The target is a DUF4254 domain-containing protein from Nocardia.

Target sequence: MRLPSKNMVIAACCGSTDLAHPILPAIARLSGLHRTRLTADPVDLRGIDCARATLVREIDRWVVLQQFQRPAAYLHTESLGCVVDRMARTHAWAWQLLLSAAPADLAVHAAWTTLAELTDGYHDLVTEVESGRRRFPSAQPWELAAADTTRSRCW

Starting minibinder: DKDIDELIRELIKEAKENGIEKDDRFVGFAVRFYKIQDGNFTNDEELAALIDELEYIQKYSNNPKLNKLFEELKEALKDIIEEIKKR

Co-folded model of the target and the binder:
């Protein structure tokens, strides 16, 4: 199965439920966690970040099972789960700033141009992975197994 | 001449009041708008693509105030495109 397009990822971040791709529900939940995180009390941040880490590992487990990767491909240093987690964070941040500040505010401009760069970069990354020129970092067996264990801390 | 920044301010105000702030189509417009703003509106192909984004949103919008603002913004962008083509 192919990787989701940048438009599918953004639609999931906006809360769409009509997307059938297997990892889009996890991306939608990441977006919700990032929105909650922006106004959360400090005591709740650890729980939110634990939930995010679980979703990132779910996405990365799916990627491993799809076997997109060729041994000779250039290594991308971040997993797909980390990439889309950053996109979801930036999406939530860009909206919070736009709704709370003047549209001409430099912080609003910076947030939205960062989101534009991340979505363009995601598109390029997907293109390169699906063509066999790029690969994600290998997950270690203990990293995959740790997704379903209890720990004294989440990250 | 129309002030793009003022039109955007009015558009965001109306969008907030009407709850379309998380529409993925509007995300596409906003991403493209801020990217073009970095280039100071000097590329007519990018401006035409921005107009296409507005038309896409407007096609499915039933908000008359937003649609009027979309029309005003499209006309301002078309004026800029015409100035670029004159050189």
């Amino acid at each position: 199965m192919r990787l989701p397009s940048k438009n599918m990822v953004i639609a999931a971040c906006c809360g769409s439920t009509d997307l059938a791709h297997p990892i889009l529900p996890a991306i939608a939940r990441l977006s919700g966690l990032h929105r909650t995180r922006l106004t959360a009390d400090p005591v709740d941040l650890r729980g939110i970040d634990c939930a995010r880490a679980t979703l990132v590992r779910e996405i990365d487990r799916w990627v491993v099972l799809q076997q997109f990767q060729r041994p000779a491909a250039y290594l991308h240093t971040e997993s797909l789960g980390c990439v889309v987690d950053r996109m979801a964070r930036t999406h939530a941040w860009a909206w919070q700033l736009l709704l709370s500040a003047a549209p001409a505010d430099l912080a609003v401009h910076a947030a939205w141009t960062t989101l534009a760069e991340l979505t363009d970069g995601y598109h390029d990354l997907v293109t390169e992975v699906e063509s066999g020129r790029r690969r994600f970092p290998s997950a270690q067996p203990w990293e995959l197994a740790a997704a379903d264990t209890t720990r004294s801390r989440c990250w | 001449d129309k002030d793009i920044d003022e039109l955007i301010r009015e558009l965001i105000k109306e969008a907030k009041e009407n709850g379309i702030e998380k529409d993925d189509r509007f995300v596409g417009f906003a991403v493209r708008f801020y990217k073009i703003q970095d280039g100071n509106f000097t590329n007519d192909e990018e401006l035409a693509a921005l107009i296409d984004e507005l038309e896409y949103i407007q096609k499915y919008s039933n908000n008359p105030k937003l649609n009027k603002l979309f029309e005003e913004l499209k006309e301002a962008l078309k004026d800029i495109i015409e100035e670029i083509k004159k050189r």

However plausible they look, the structures and binding effects described here are computed predictions, not measurements.

## Serine at 27

What happens when the binder takes p.Arg9Lys, p.Lys22Gln, p.Val27Ser and p.Gln37Asn? The variant scores far below the starting design, which remains the baseline, the best design so far. Binder Val27 originally rests against target Ile10, Trp95 and Trp112, and a small polar serine probably suits that greasy patch poorly. The variant cannot be placed reliably on the target, so its own contacts are unknown.

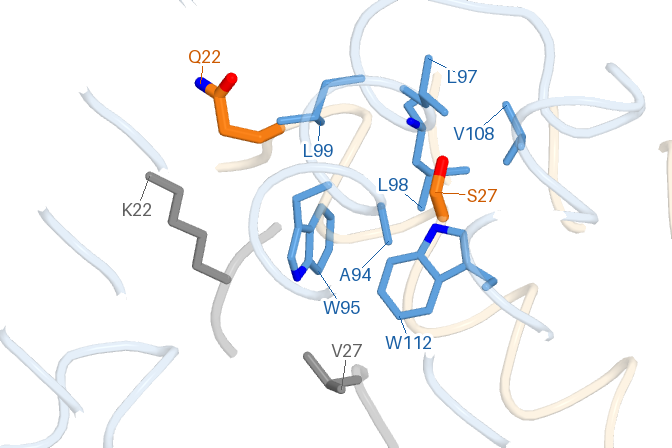
Substitutions p.Val27Ser and p.Lys22Gln, overlaid on the earlier pose near target Trp95 and Trp112, with old side chains gray, new ones orange and target residues blue. Dashes in these pictures mark polar contacts in a single prediction; the description keeps to bonds found in a majority of the models.

## Proline with phenylalanine

How about p.Asp24Pro, p.Gln37Phe and p.Asn40Leu? The predicted effect is strongly negative. In the baseline, binder Asp24 touches target Ala11 and Cys14, while the other two positions contribute little contact. No dependable complex emerges to show which substitution is responsible.

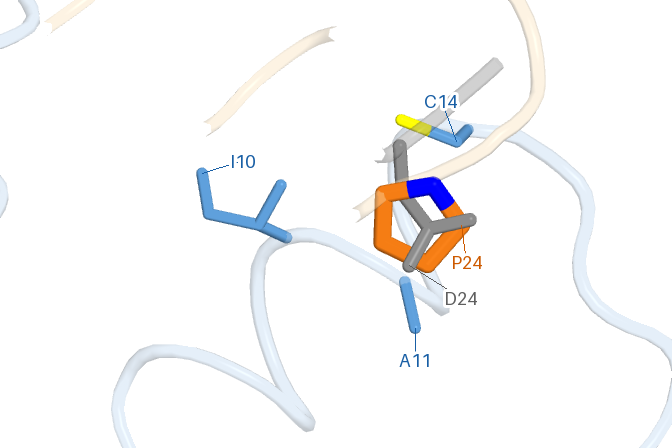
Substitution p.Asp24Pro beside target Ile10, Ala11 and Cys14.

## Four smaller side chains

What comes of trimming the binder with p.Arg9Ala, p.Ile12Gly, p.Val31Ala and p.Arg32Gln? This variant is predicted to bind far more tightly, and all four substitutions enter the baseline.

Locally, contact mostly shrinks: binder Ala31 keeps target Ala116 but leaves Trp112 and Leu115, and binder Gly12 only grazes the surface. Elsewhere, however, binder Asp5 now meets target Pro103 and Ala104 and hydrogen-bonds to His109. Smaller side chains may let the helices settle differently, though no single substitution can claim the credit.

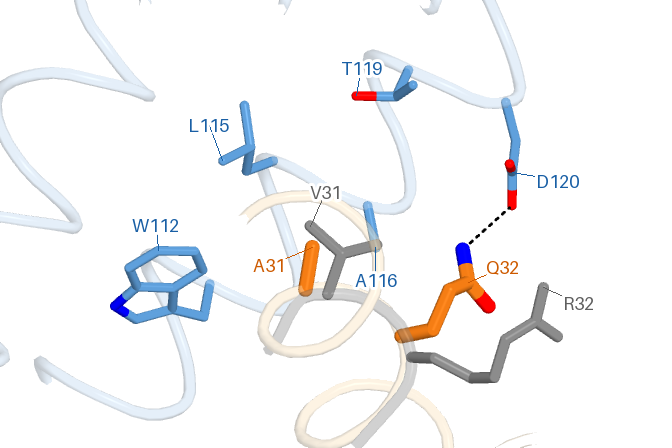
Substitutions p.Val31Ala and p.Arg32Gln with target Trp112, Leu115, Ala116 and Asp120.

## Two leucines in helix 2

Where do p.Lys13Arg, p.Ala31Leu and p.Tyr34Leu lead? The result is expected to be a much weaker binder. Binder Tyr34 lies against target Val108, His109 and Trp112 in the baseline, and leucine may cover them less well than a broad ring. Extra bulk at 31 could also interfere, but there is no trustworthy structure to check either idea.

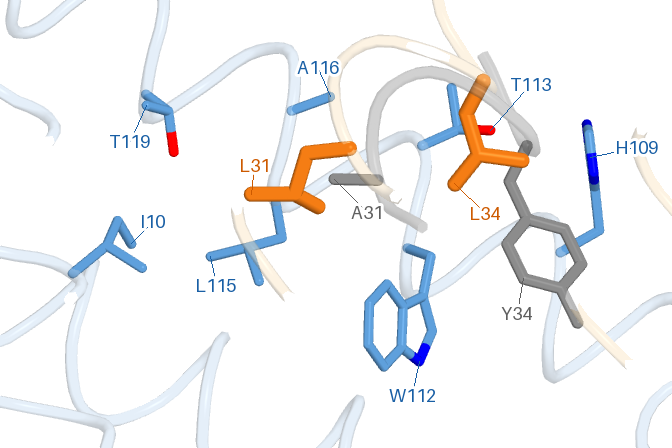
Substitutions p.Tyr34Leu and p.Ala31Leu near target His109, Trp112 and Ala116.

## Leucine with methionine

If binder Tyr34 stays, how do p.Ile8Val, p.Asp24Glu, p.Phe26Met and p.Ala31Leu fare? They score below the baseline. Binder Leu31 adds contact with target Trp112 and Leu115, but methionine loses the phenylalanine's packing on target Trp95. Binder Tyr34 and Asp38 also lose their hydrogen bonds to target Thr113. A larger residue may gain contacts for itself while lifting its neighbours away.

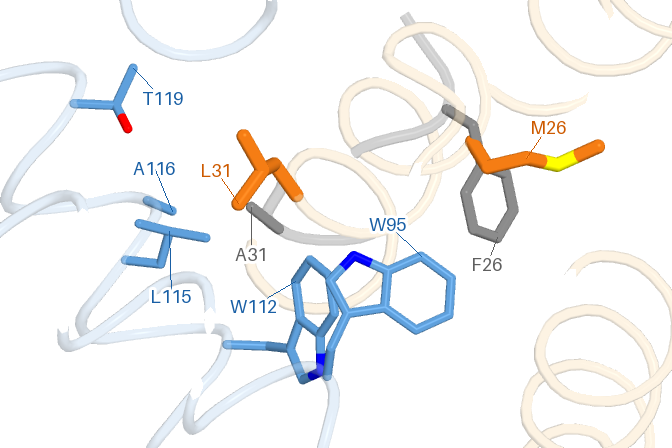
Substitutions p.Ala31Leu and p.Phe26Met with target Trp95, Trp112 and Leu115.

## Charge and glycine in helix 1

What would you expect from p.Ile8Glu, p.Ala9Gly and p.Lys22Thr? The variant is predicted to bind far more weakly. Baseline residues Ala9 and Lys22 touch target Pro103 and Cys14, respectively, but where their replacements sit is uncertain. Flexible glycine, next to a charge in place of a hydrophobic residue, might unsettle the binder's first helix.

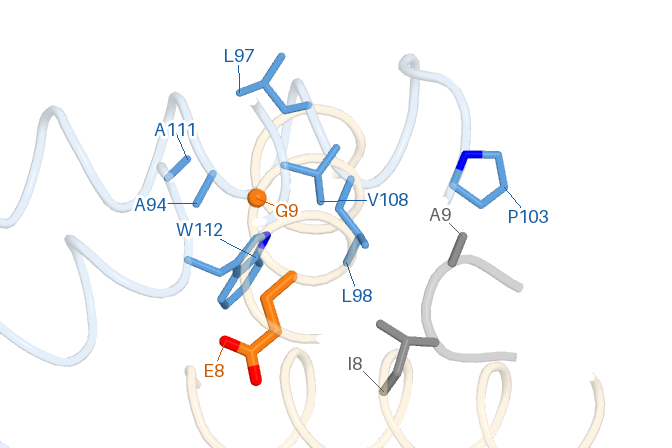
Substitutions p.Ala9Gly and p.Ile8Glu, overlaid on the earlier pose near target Leu98 and Pro103.

## Proline with isoleucine and tyrosine

Which way do p.Asp24Pro, p.Ala30Ile and p.Gln37Tyr move the design? The predicted effect is positive, and this becomes the baseline.

Binder Ile30 reaches target Trp95 and Leu98 as well as Trp112, plausibly filling hydrophobic space that alanine leaves open. Binder Pro24 adds target Asn7, and binder Tyr37 stays on target His109. The same proline appears in an earlier losing variant, so its companions or the surrounding sequence seem to matter.

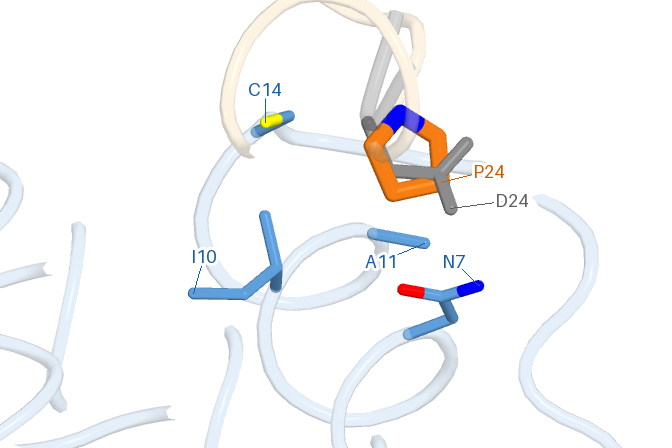
Substitution p.Asp24Pro with target Asn7, Ile10, Ala11 and Cys14.

## Phenylalanine at 34

How much do p.Lys13Glu, p.Glu21Met and p.Tyr34Phe matter? Together they score far below the baseline. The contacts do not explain this: all three positions keep their partners, and only the touch of binder Pro24 on target Asn7 disappears. The missing hydroxyl and the altered charges are all possible causes.

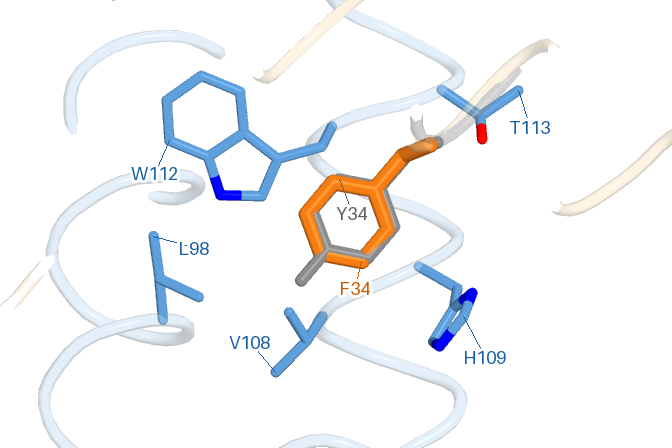
Substitution p.Tyr34Phe among target Leu98, Val108, His109 and Trp112.

## The polar contacts of helix 2

What follows from p.Ala9Val, p.Lys35Arg and p.Asp38Asn? Predicted binding is about unchanged, and the baseline stands. Binder position 35 loses its salt bridge to target Asp120, and position 38 its hydrogen bonds to target His109 and Thr113, while binder Val9 gains target Leu98. Either the changes offset one another, or these polar bonds, which compete with water, add little.

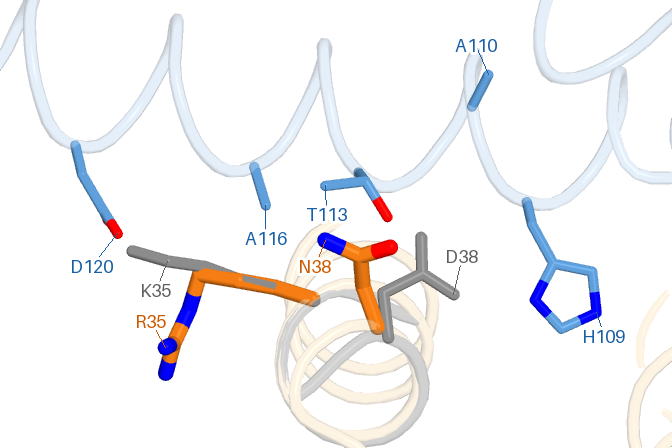
Substitutions p.Lys35Arg and p.Asp38Asn with target His109, Thr113 and Asp120.

## Two glutamates and a valine

And if the substitutions are p.Glu6Val, p.Glu21Leu and p.Val27Ala? A much weaker binder is expected. Binder positions 6 and 21 keep their partners, but Ala27 merely brushes target Ile10 and Trp112, where valine sits snugly. Binder Ala31 also loses target Leu115. An underfilled hydrophobic patch is a reasonable reading.

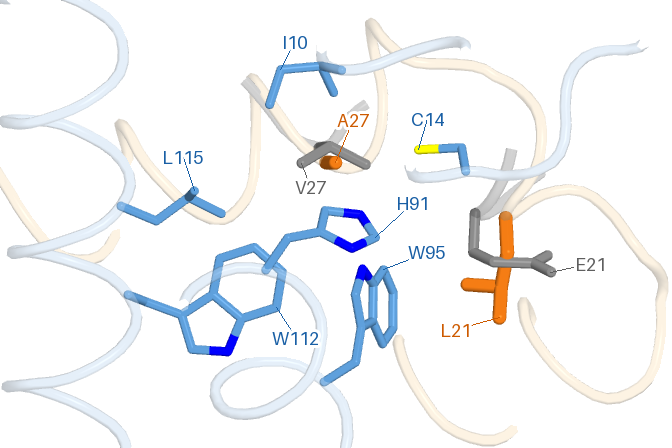
Substitutions p.Val27Ala and p.Glu21Leu near target Ile10, Trp95 and Trp112.

## One glycine out, another in

How does the binder respond to p.Ile20Leu, p.Gly28Leu and p.Asn40Gly? It scores above the baseline, and all three substitutions are carried forward.

Binder Leu28 reaches target Ile10 and Thr119 from a position that previously has no lasting contact, and binder Val27 regains target Cys14 and Trp95. Leucine also favors a helix more than glycine does. That makes it the likeliest contributor, although the two loop substitutions could act without touching the target.

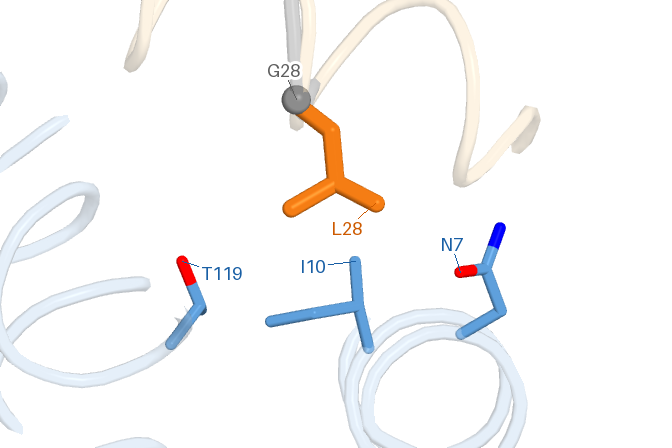
Substitution p.Gly28Leu beside target Asn7, Ile10 and Thr119.

## Threonine at 27

What is the net effect of p.Ala15Gly, p.Lys22Phe, p.Val27Thr and p.Asp38Ala? The variant scores about level with the baseline and is not adopted. Threonine, branched like valine, keeps target Ile10 and Trp112 and hydrogen-bonds to Trp95, which suggests that shape matters at binder position 27. Binder Phe22 picks up target Gly15, while the hydrogen bonds of binder Asp38 again vanish without an evident net cost.

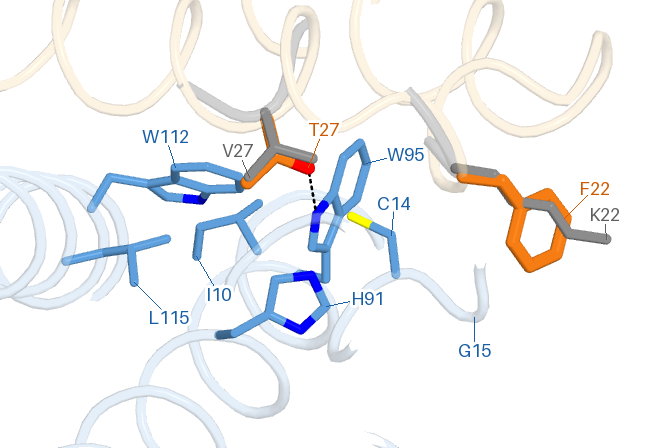
Substitutions p.Val27Thr and p.Lys22Phe with target Ile10, Gly15, Trp95 and Trp112.

## Isoleucine at 31

Do p.Glu6Gln, p.Ile8Thr and p.Ala31Ile help or hurt? Their predicted effect is negative. Binder Ala31 by now touches target Trp112, Leu115 and Ala116, and isoleucine finds no further partner. Meanwhile binder Val27, Leu28 and Ile30 lose target Trp112, Thr119 and Trp95, respectively, as though the extra bulk props the helix away.

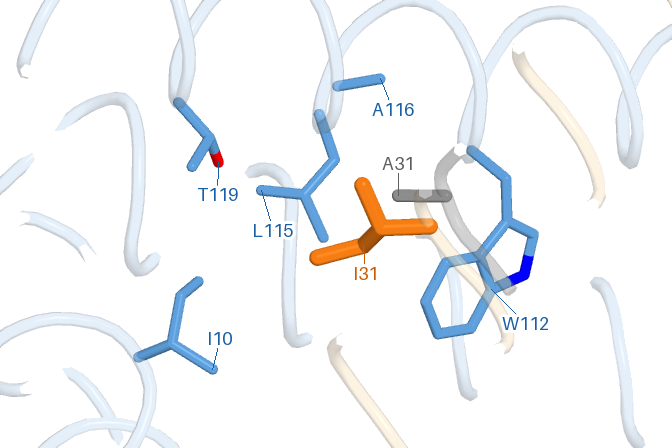
Substitution p.Ala31Ile facing target Trp112, Leu115 and Ala116.

## Exchanging valine and alanine

What if p.Val27Ala and p.Ala31Val arrive with p.Asp5Ser and p.Pro24Leu? This combination is predicted to bind much more weakly. Binder Ala27 only skims its patch, Val31 gains no partner, and Ser5 lacks aspartate's hydrogen bond to target His109. Binder Asp38 also comes near target Glu117, a like charge. Any of these could contribute.

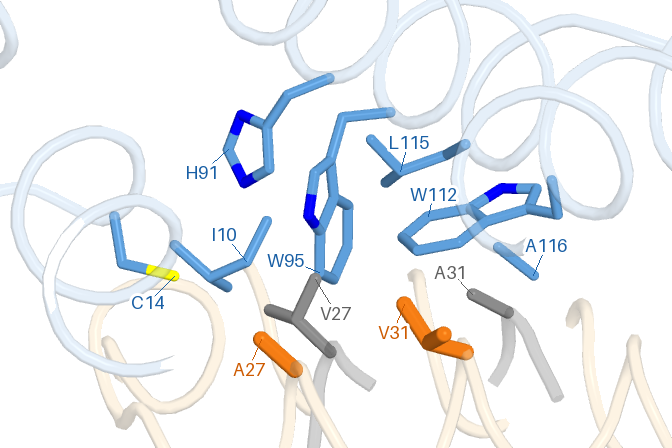
Substitutions p.Val27Ala and p.Ala31Val with target Ile10, Trp95, Trp112 and Ala116.

## Tryptophan at 31

How do p.Lys13Met, p.Pro24Ile and p.Ala31Trp compare with the baseline? They score far below it. The first two positions keep their partners, but binder Trp31 trades target Trp112 and Leu115 for Thr119, and binder Val27 comes away from target Ile10 and Trp112. The large ring probably cannot fit where alanine does.

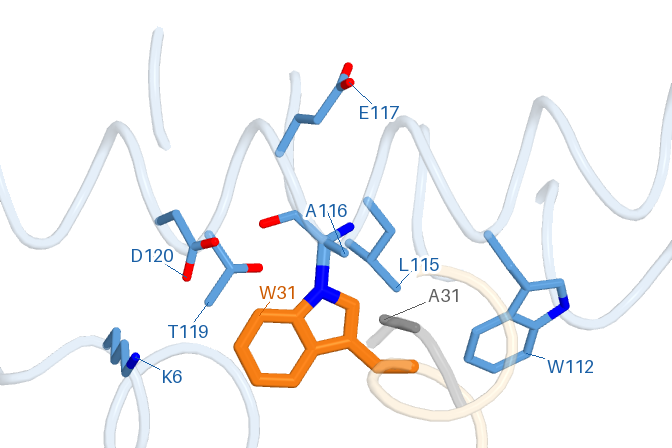
Substitution p.Ala31Trp near target Trp112, Leu115, Ala116 and Thr119.

## Four aliphatic replacements

What should we make of p.Ala9Leu, p.Glu21Ala, p.Leu28Val and p.Tyr34Leu? The variant is expected to be a weaker binder and is set aside. Binder Leu34 loses target Leu98 and Val108, along with the backbone hydrogen bond to Thr113, and binder Val28 falls short of target Ile10 and Thr119. Gains such as binder Leu9 meeting target Leu98 apparently do not compensate.

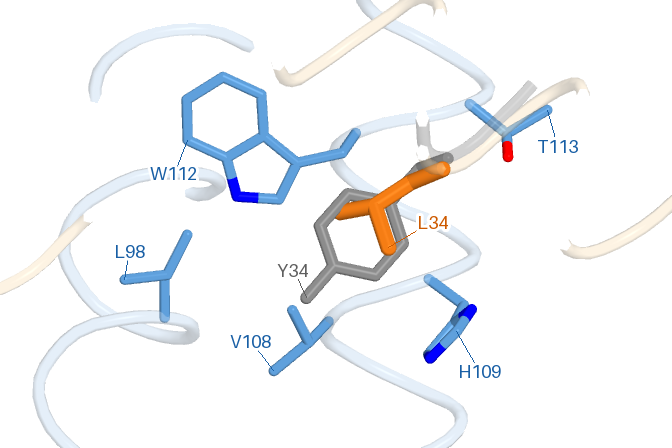
Substitution p.Tyr34Leu with target Leu98, Val108, His109, Trp112 and Thr113.

## What the target asks of a binder

The best design is the baseline formed by adding p.Ile20Leu, p.Gly28Leu and p.Asn40Gly, and it is predicted to bind far more tightly than the start. It also carries p.Arg9Ala, p.Ile12Gly, p.Asp24Pro, p.Ala30Ile, p.Val31Ala, p.Arg32Gln and p.Gln37Tyr.

Final sequence: DKDIDELIAELGKEAKENGLEKDPRFVLFIAQFYKIYDGGFTNDEELAALIDELEYIQKYSNNPKLNKLFEELKEALKDIIEEIKKR

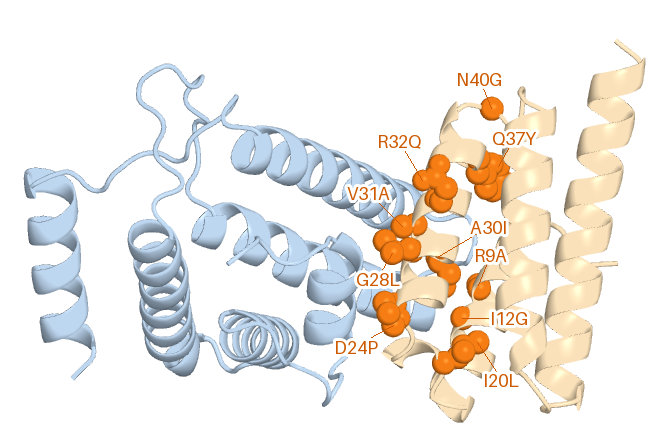
The whole final complex, with the target pale blue, the binder pale orange and side chains that differ from the start as orange spheres.

The predictions favor a second helix whose hydrophobic side chains are sized to fit around target Ile10, Trp95 and Trp112. On the binder, that means valine or similarly shaped threonine at 27, leucine at 28, isoleucine at 30 and a small alanine at 31, flanked by aromatic Phe26 and Tyr34. The first helix covers target Leu99 and Pro103, with binder Asp5 hydrogen-bonding to target His109. The polar contacts of binder Lys35 and Asp38 appear more negotiable.

The predictions disfavor variants that shrink binder position 27 to alanine or serine, enlarge Ala31 or replace Tyr34. Because every substitution comes with others, these preferences are inferred from recurring patterns, and they favor judging each side chain by how the whole helix sits as well as by its own contacts.